The binder covered a face of a DUF1795 domain-containing protein from Branchiibius, where a sheet of strands was bordered by helical segments and loops. The starting design, a 68-residue minibinder, laid its second helix across this surface and reached a neighbouring loop with its third. All structures were computed, and the effect of each mutation was inferred from how a predictive model rated the interface, with nothing measured.

Target sequence: MGLMRRAGGAAVAAALSIAVLTGCSSGTSTTSGTSGTATTSTTAVPTPVTTTATGASVYGAYAFVQPAAWVVDAGRQTKGVTTYLKAPQPVSGVIPTFTVATSTVTPVPTLDDLATQGAITARQRGATVTNVADRIIGGEPAQGYVVTSSTPKTGTTGTQALSQTQYFVIHGGTIYVTTFTSSPASAPSLKATQDAILGSWSWTAP

Starting binder sequence: MEEEKKEYEELEKKLEKLLKEVLKDDDDPQYFQFILQELYNIILLFFFEGKKKPKEIFEILEEKFLDN

Computed backbone of the complex, before any changes:
């Protein structure tokens, strides 16, 4: 029993890691058509976001106060990526972003399982994972970590370090993953911005 | 073994196509890294639960990243 589970899990993880991460994640050198292009990013067109009387921006089941001058990148929002916000300017070479991914799965995992799996998958992709204090988001417990990784720079052969603070929070049976992305150098100075977003969080639907 | 290997090779091709459809002509490395991270997290979480087949996981990924 245990051996067959291990063998099955290892085979799937190995195949997906080889096919997806090796070809796409470690560099910009080239492969199948999407990775490694030197073409500049598509310019985001701001999309109107519904706001509440208190100035919070509504993203379906949740709302929070959007940082001044940050814009929605509507082309990157989908059913499962319900928030994609970006700052107007780079800070230390990285345009800061705030994203929310949503998933439903049955049975609903615990926060500890989600944070443990998330850390494992980040480490398997070669990232460094460090601890972050638990917090409250919209009155719900949240657990998370910081992922530090490198990604190619647009238009160069160099790389850019990224710092991503992720939190998992469960509300109404839905899993929300918040990610605040910046450079490692700017992450301390941008913590207040992340804290303001997460501290203003409210749920709009049951 | 040979059947399982073919199934994963087919899934790999479908995932490459999905990634291309999500990214289109967007070459932003931060967005690419974000999509890969979310894609990998979903696949490993559902697969390690042992309850979903690759086809079902792929349908969830399509819904998550391609549906509005």
């Amino acid at each position: 029993m245990g051996l067959m589970r291990r063998a099955g899990g290892a085979a799937v993880a190995a195949a997906l890691s080889i096919a997806v991460l090796t070809g796409c994640s470690s560099g910009t050198s080239t492969t199948s058509g999407t990775s490694g292009t030197a073409t500049t990013s598509t310019t985001a067109v701001p999309t109107p976001v519904t706001t509440t009387a208190t100035g919070a921006s509504v993203y379906g089941a949740y709302a929070f106060v959007q940082p001044a001058a940050w814009v929605v990148d509507a082309g990157r929002q989908t059913k499962g990526v319900t928030t994609y916000l970006k700052a107007p300017q780079p800070v230390s070479g990285v345009i800061p972003t705030f994203t929310v991914a949503t998933s439903t799965v049955t049975p609903v995992p615990t926060l500890d399982d989600l944070a443990t799996q998330g850390a494992i998958t980040a480490r398997q992709r070669g990232a460094t994972v460090t601890n972050v204090a638990d917090r409250i988001i919209g009155g719900e417990p949240a657990q998370g970590y910081v992922v530090t990784s490198s990604t190619p720079k647009t238009g160069t052969t160099g790389t850019q370090a990224l710092s991503q603070t992720q939190y998992f929070v469960i509300h109404g049976g839905t899993i929300y993953v918040t990610t605040f992305t910046s450079s490692p150098a700017s992450a301390p100075s941008l913590k207040a911005t992340q804290d303001a977003i997460l501290g203003s969080w409210s749920w709009t639907a049951p | 073994m040979e059947e399982e290997k073919k199934e994963y090779e087919e899934l790999e091709k479908k995932l490459e196509k999905l990634l291309k459809e999500v990214l289109k002509d967007d070459d932003d490395p931060q967005y690419f890294q974000f999509i890969l991270q979310e894609l990998y997290n979903i696949i490993l979480l559902f697969f390690f639960e042992g309850k979903k087949k690759p086809k079902e996981i792929f349908e969830i990924l399509e819904e998550k990243f391609l549906d509005n």

Mutations always refer to the binder, and each design was made from and compared with the best design so far.

## Design 1: F65T

F65T was predicted to diminish binding. F65, in the third helix, had rested against target V81, and the variant could not be placed reliably on the target. Threonine was probably too small and polar to replace the ring's hydrophobic contact.

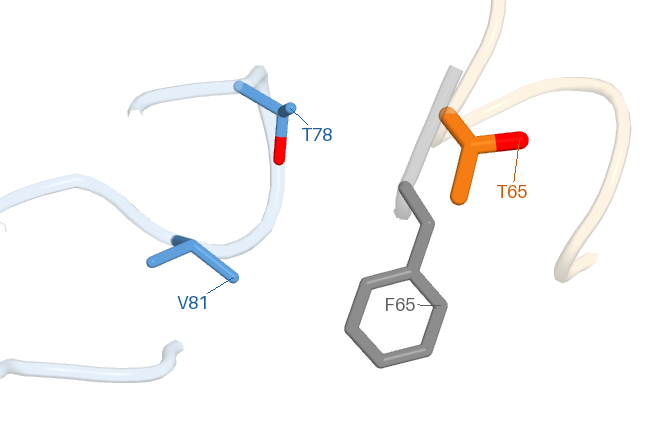
F65T overlaid on the earlier pose near target T78 and V81, with the old side chain gray, the new one orange and target residues blue. These views use one predicted model apiece and draw its polar contacts as dashes; some don't hold up in repeat predictions, and the text doesn't count them.

## Design 2: Y31R/F47V/E63D/K64R

Computed binding went down sharply with Y31R/F47V/E63D/K64R, and the binder's placement became uncertain. Y31 had lain against target R76 and Y84, F47 against G8 and V12, while E63 had formed a salt bridge with K79 and K64 a hydrogen bond with S103. An arginine beside target R76 may have been repelled, but no single mutation could be blamed.

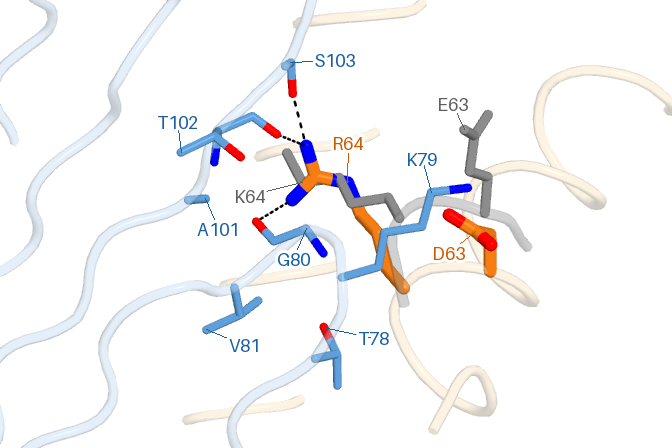
K64R and E63D near target K79, G80 and S103.

## Design 3: L44A

L44A was predicted to boost binding and was carried forward. Alanine kept this second-helix position's contact with target T121, while the binder shifted and gained hydrogen bonds from E38 to target Q166 and from K64 to the backbone of target T102. The smaller side chain may have let the helix settle more favourably.

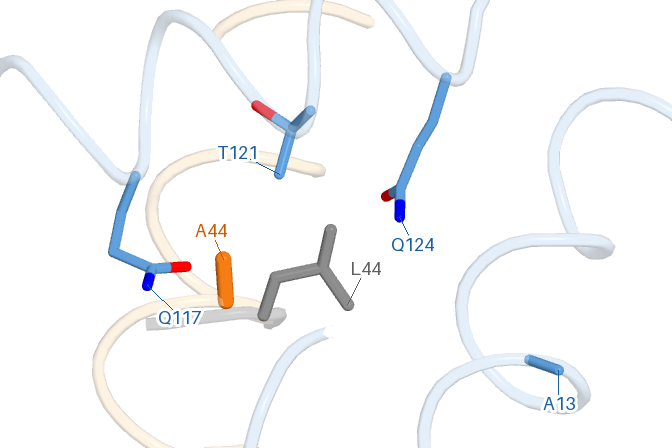
L44A beside target Q117, T121 and Q124.

## Design 4: Y8L/Y40W/F46R/F48E

Predicted binding was reduced by Y8L/Y40W/F46R/F48E. W40 reached target T121 and Q124 but lacked the tyrosine's hydrogen bond to the L16 backbone. R46 stayed against target V105 and bonded to the T104 backbone, whereas L8 and E48 made little or no contact. Binder E38 lost its bond to Q166, although Q33 gained one to S149, and the cause of the decline remained unresolved.

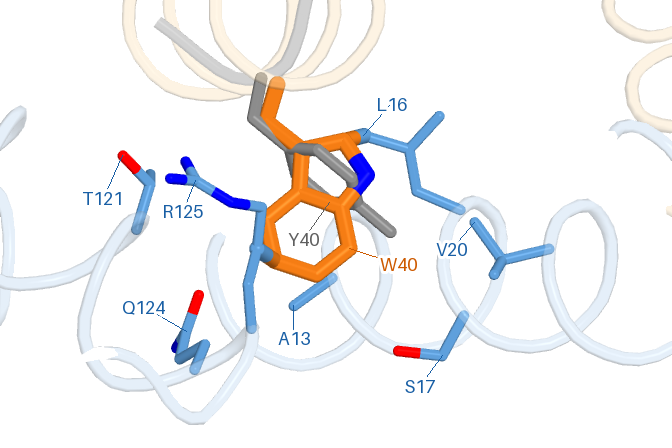
Y40W among target L16, T121, Q124 and R125.

## Design 5: L15Y

L15Y left predicted binding essentially unchanged and was not kept. L15, in the first helix, had made no lasting contact, whereas tyrosine reached V12 near the target's amino terminus. That peripheral contact apparently added little.

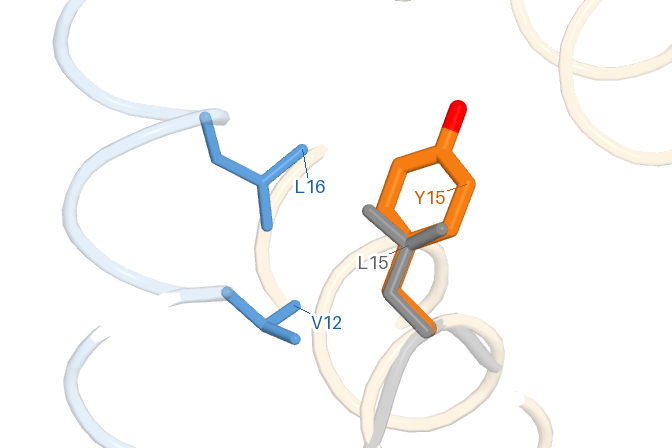
L15Y near target V12 and L16, with the old binder overlaid on the new pose.

## Design 6: E38A/I43V/L45N/K51I

The E38A/I43V/L45N/K51I variant was predicted to bind far more weakly, and no dependable complex emerged. E38 had hydrogen-bonded to target Q166, L45 had touched L114 and K51 had touched P107, while I43 had no regular partner. Removing a hydrogen-bonding group and putting a polar amide against a leucine were both plausible costs.

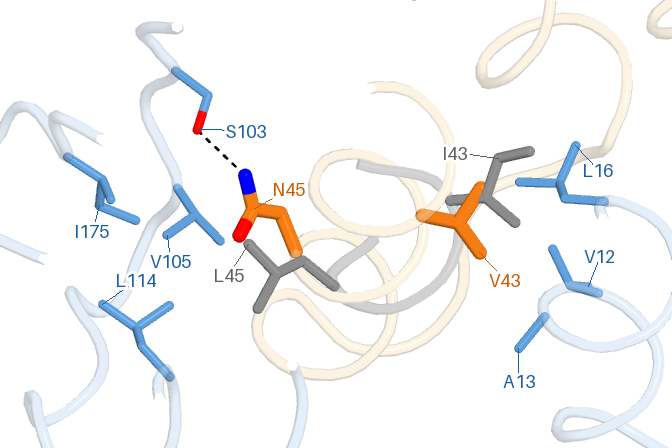
L45N and I43V with target V12, L16, V105 and L114.

## Design 7: Q30D

With Q30D, computed binding went down. Q30, near the start of the second helix, had hydrogen-bonded to the backbone of target I95. Aspartate still touched target L162 but lost that bond, probably because it is shorter and lacks glutamine's amide donor.

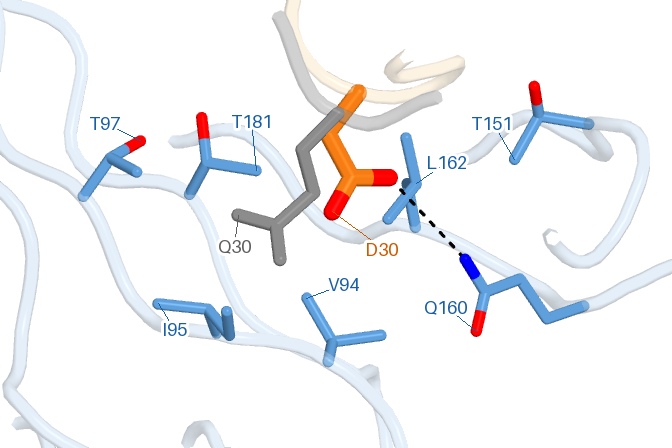
Q30D near target I95 and L162.

## Design 8: L45I/K64L

Predicted binding was improved by L45I/K64L, and both mutations were retained. I45 preserved the hydrophobic contact with target L114. L64 gave up the lysine's hydrogen bonds to target T102 and S103 but kept the main-chain bonds to T78 and G80, so the lysine's polar tip seemed dispensable. The contacts did not explain the gain or reveal which mutation supplied it.

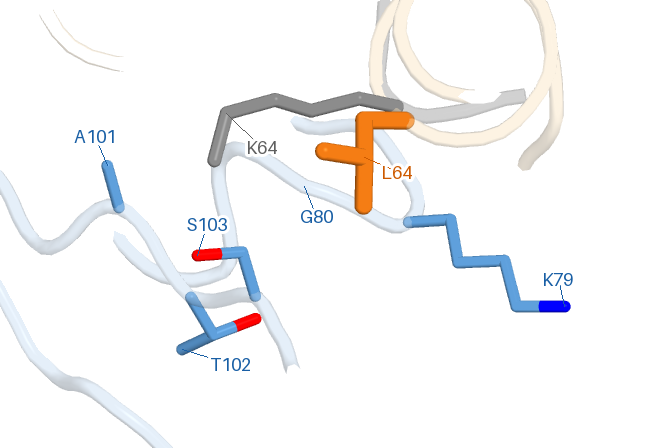
K64L beside target G80, T102 and S103.

## Design 9: N41F

The N41F variant was predicted to bind more tightly and became the best design so far. N41, midway along the second helix, had only grazed target G118, Y145 and Q166. Phenylalanine settled against L114, G118, F168 and V177, a largely nonpolar pocket between the target's helix and sheet. The ring probably buried surface that the small, polar asparagine had left unfilled.

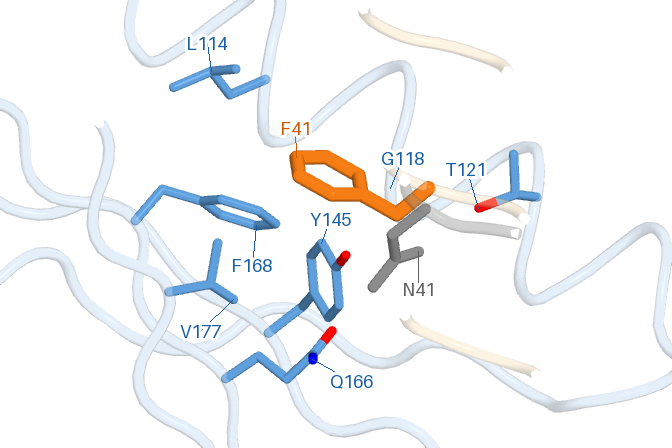
N41F among target L114, G118, F168 and V177.

## Design 10: D67N

D67N made no appreciable difference to computed binding and was set aside. D67, in the binder's tail, had only brushed target K79, whereas N67 lay against it with a hydrogen bond between the backbones. Such a bond needs no particular side chain, and here it brought no evident benefit.

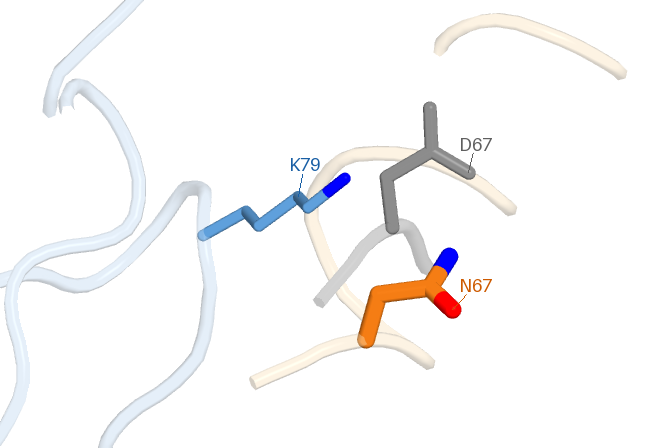
D67N beside target K79.

## Design 11: E49K

Predicted binding stayed about level with E49K, which was not adopted. E49, near the end of the second helix, had sat close to the like charge of target D113, and lysine formed a salt bridge there instead. Binder I45 meanwhile lost contact with target V105, which may have offset the better charge pairing.

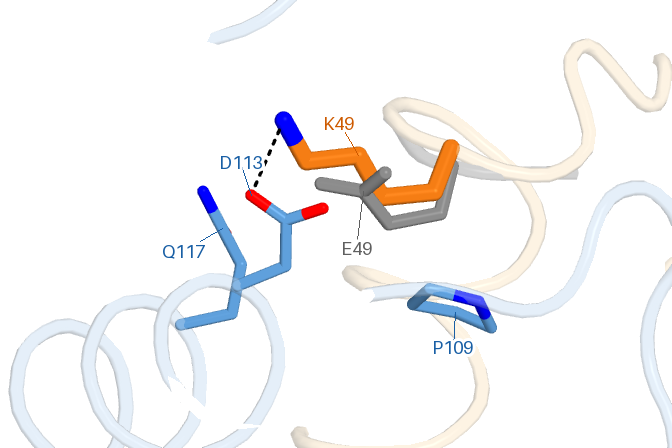
E49K near target P109, D113 and Q117.

## Design 12: M1A/Q37D/I42V/L64F

M1A/Q37D/I42V/L64F was predicted to diminish binding greatly, leaving the complex poorly defined. Q37 had hydrogen-bonded to target Q166 and L64 had fitted against G80, while I42 had scarcely reached S103 and M1 had no stable partner. A shortened, charged residue at 37 or a crowding ring at 64 could each have contributed.

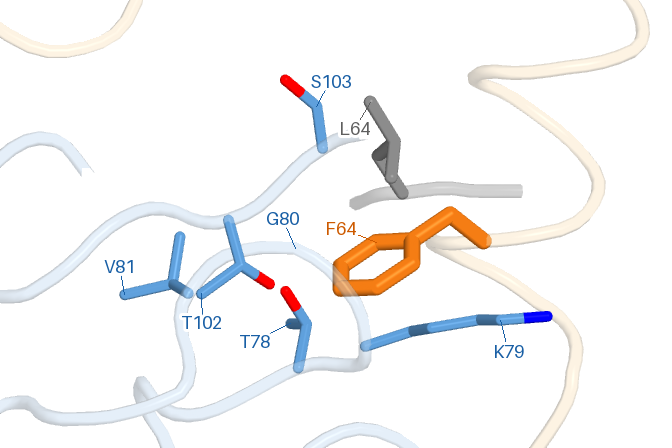
L64F overlaid on the earlier pose near target T78, G80 and S103.

## Design 13: G50L

Computed binding fell steeply with G50L. G50, at the end of the second helix, had lightly touched target V105 and T106. Leucine pressed against V105, but the binder adopted a different pose. The original arrangement may have lacked room for the side chain, or needed glycine's backbone freedom to end the helix.

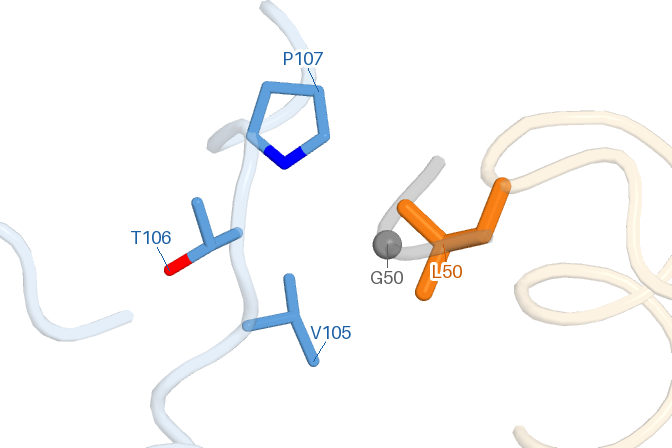
G50L beside target V105, T106 and P107.

## Design 14: F34Y/Y40H/I42F/E49K

Computed binding went up with F34Y/Y40H/I42F/E49K, and the whole set was carried forward. Y34 kept the ring's contacts with target V81, Y84 and T99, reached T179 and added a hydrogen bond to T99. F42 lay on target A101 and S103, where isoleucine had made little contact. H40 stayed against target R125 but released A14, and K49 paired with D113.

Because E49K alone had been neutral, the gain probably involved the other mutations. The new hydroxyl at 34 and broader packing at 42 were plausible contributors, though neither was tested separately.

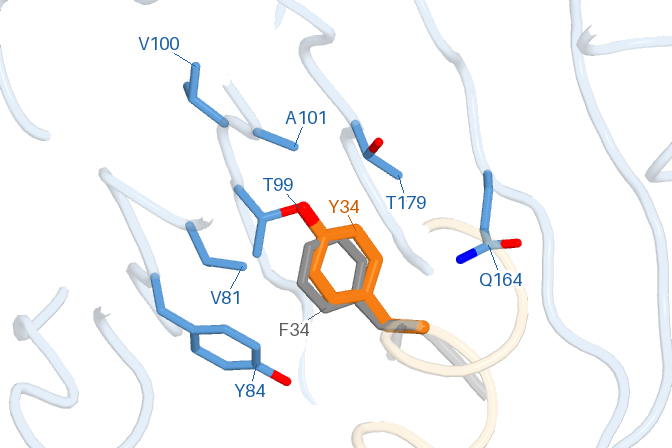
F34Y among target V81, Y84, T99 and T179.

## Design 15: I45L/K49R

I45L/K49R left computed binding much as it was and was not retained. L45 still touched target V105 and L114 but no longer Q117, and R49 stayed beside D113 without the salt bridge. These conservative exchanges seemed tolerated, again suggesting that the bridge counted for little.

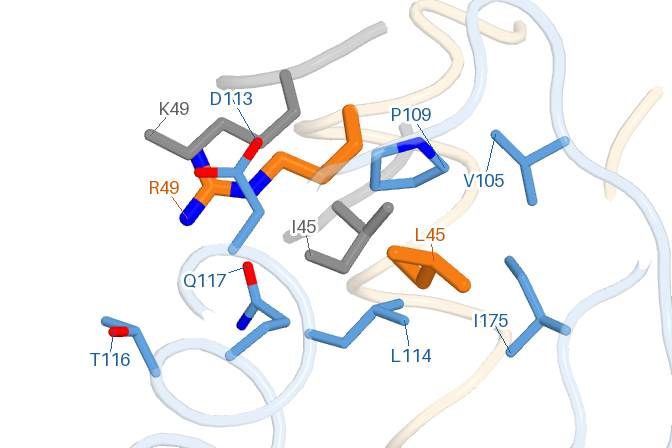
K49R and I45L near target V105, D113, L114 and Q117.

## Design 16: K20Q/L36V

Predicted binding was effectively unchanged by K20Q/L36V, so neither mutation was kept. Neither residue at binder position 20 engaged the target, and valine at 36 touched target R125 as leucine had. The shorter side chain appeared sufficient there.

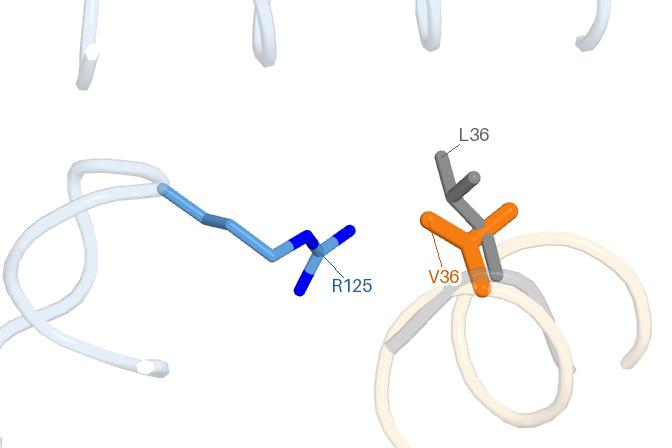
L36V beside target R125, with the old binder overlaid on the new pose.

## Design 17: D27I/D67Y

D27I/D67Y had no clear effect on predicted binding and was not adopted. Binder loop position 27 remained without a consistent partner. Y67 exchanged the aspartate's packing and backbone bond with target K79 for contact with target L3, suggesting that the tail's attachment was not critical.

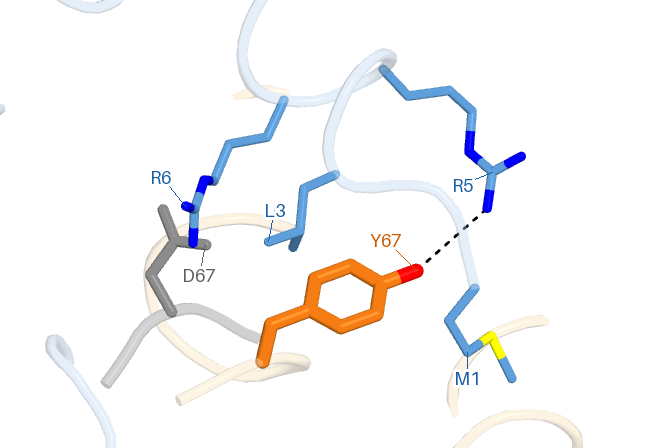
D67Y near target M1, L3, R5 and R6, with the old binder overlaid on the new pose.

## The resulting interface

Design 14 was the best overall, with a confidently modelled interface and predicted binding far above that of the start. It carried F34Y/Y40H/N41F/I42F/L44A/L45I/E49K/K64L.

Final binder sequence: MEEEKKEYEELEKKLEKLLKEVLKDDDDPQYFQYILQELHFFIAIFFFKGKKKPKEIFEILEELFLDN

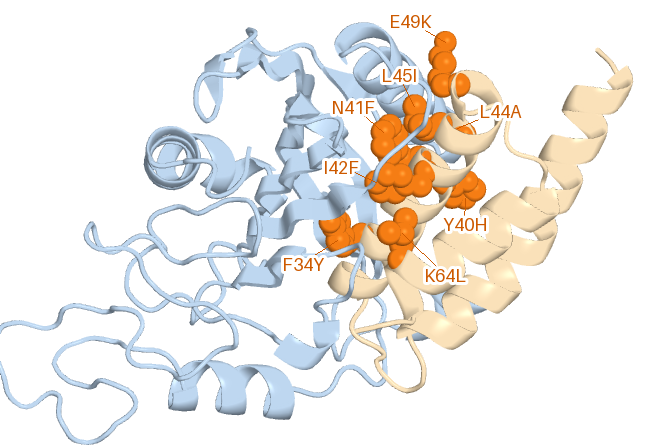
The final complex, with the target pale blue, the binder pale orange and the side chains that differ from the start as orange spheres.

The predictions favoured a second helix that matched side-chain size to the available space. Single mutations supported phenylalanine at 41 in the pocket of target L114, G118 and F168, a small residue at 44 near Q117 and T121, glutamine at 30 for the I95 backbone, and, in the third helix, phenylalanine at 65 against V81. Combined mutations gave less direct support to tyrosine at 34 by target T99, phenylalanine at 42 over A101 and S103, an aliphatic residue at 45 against L114, and leucine at 64 by G80.

Around this core, the modelled interface kept binder D26, D28 and Y31 at target R76, Q37 and E38 hydrogen-bonded to Q164 and Q166, and E63 paired with K79, although none was tested alone. The predictions argued against bulk at 50, aspartate at 30 and a small polar residue at 65. New contacts at 15 and 67, or a salt bridge from 49 by itself, offered little computed benefit.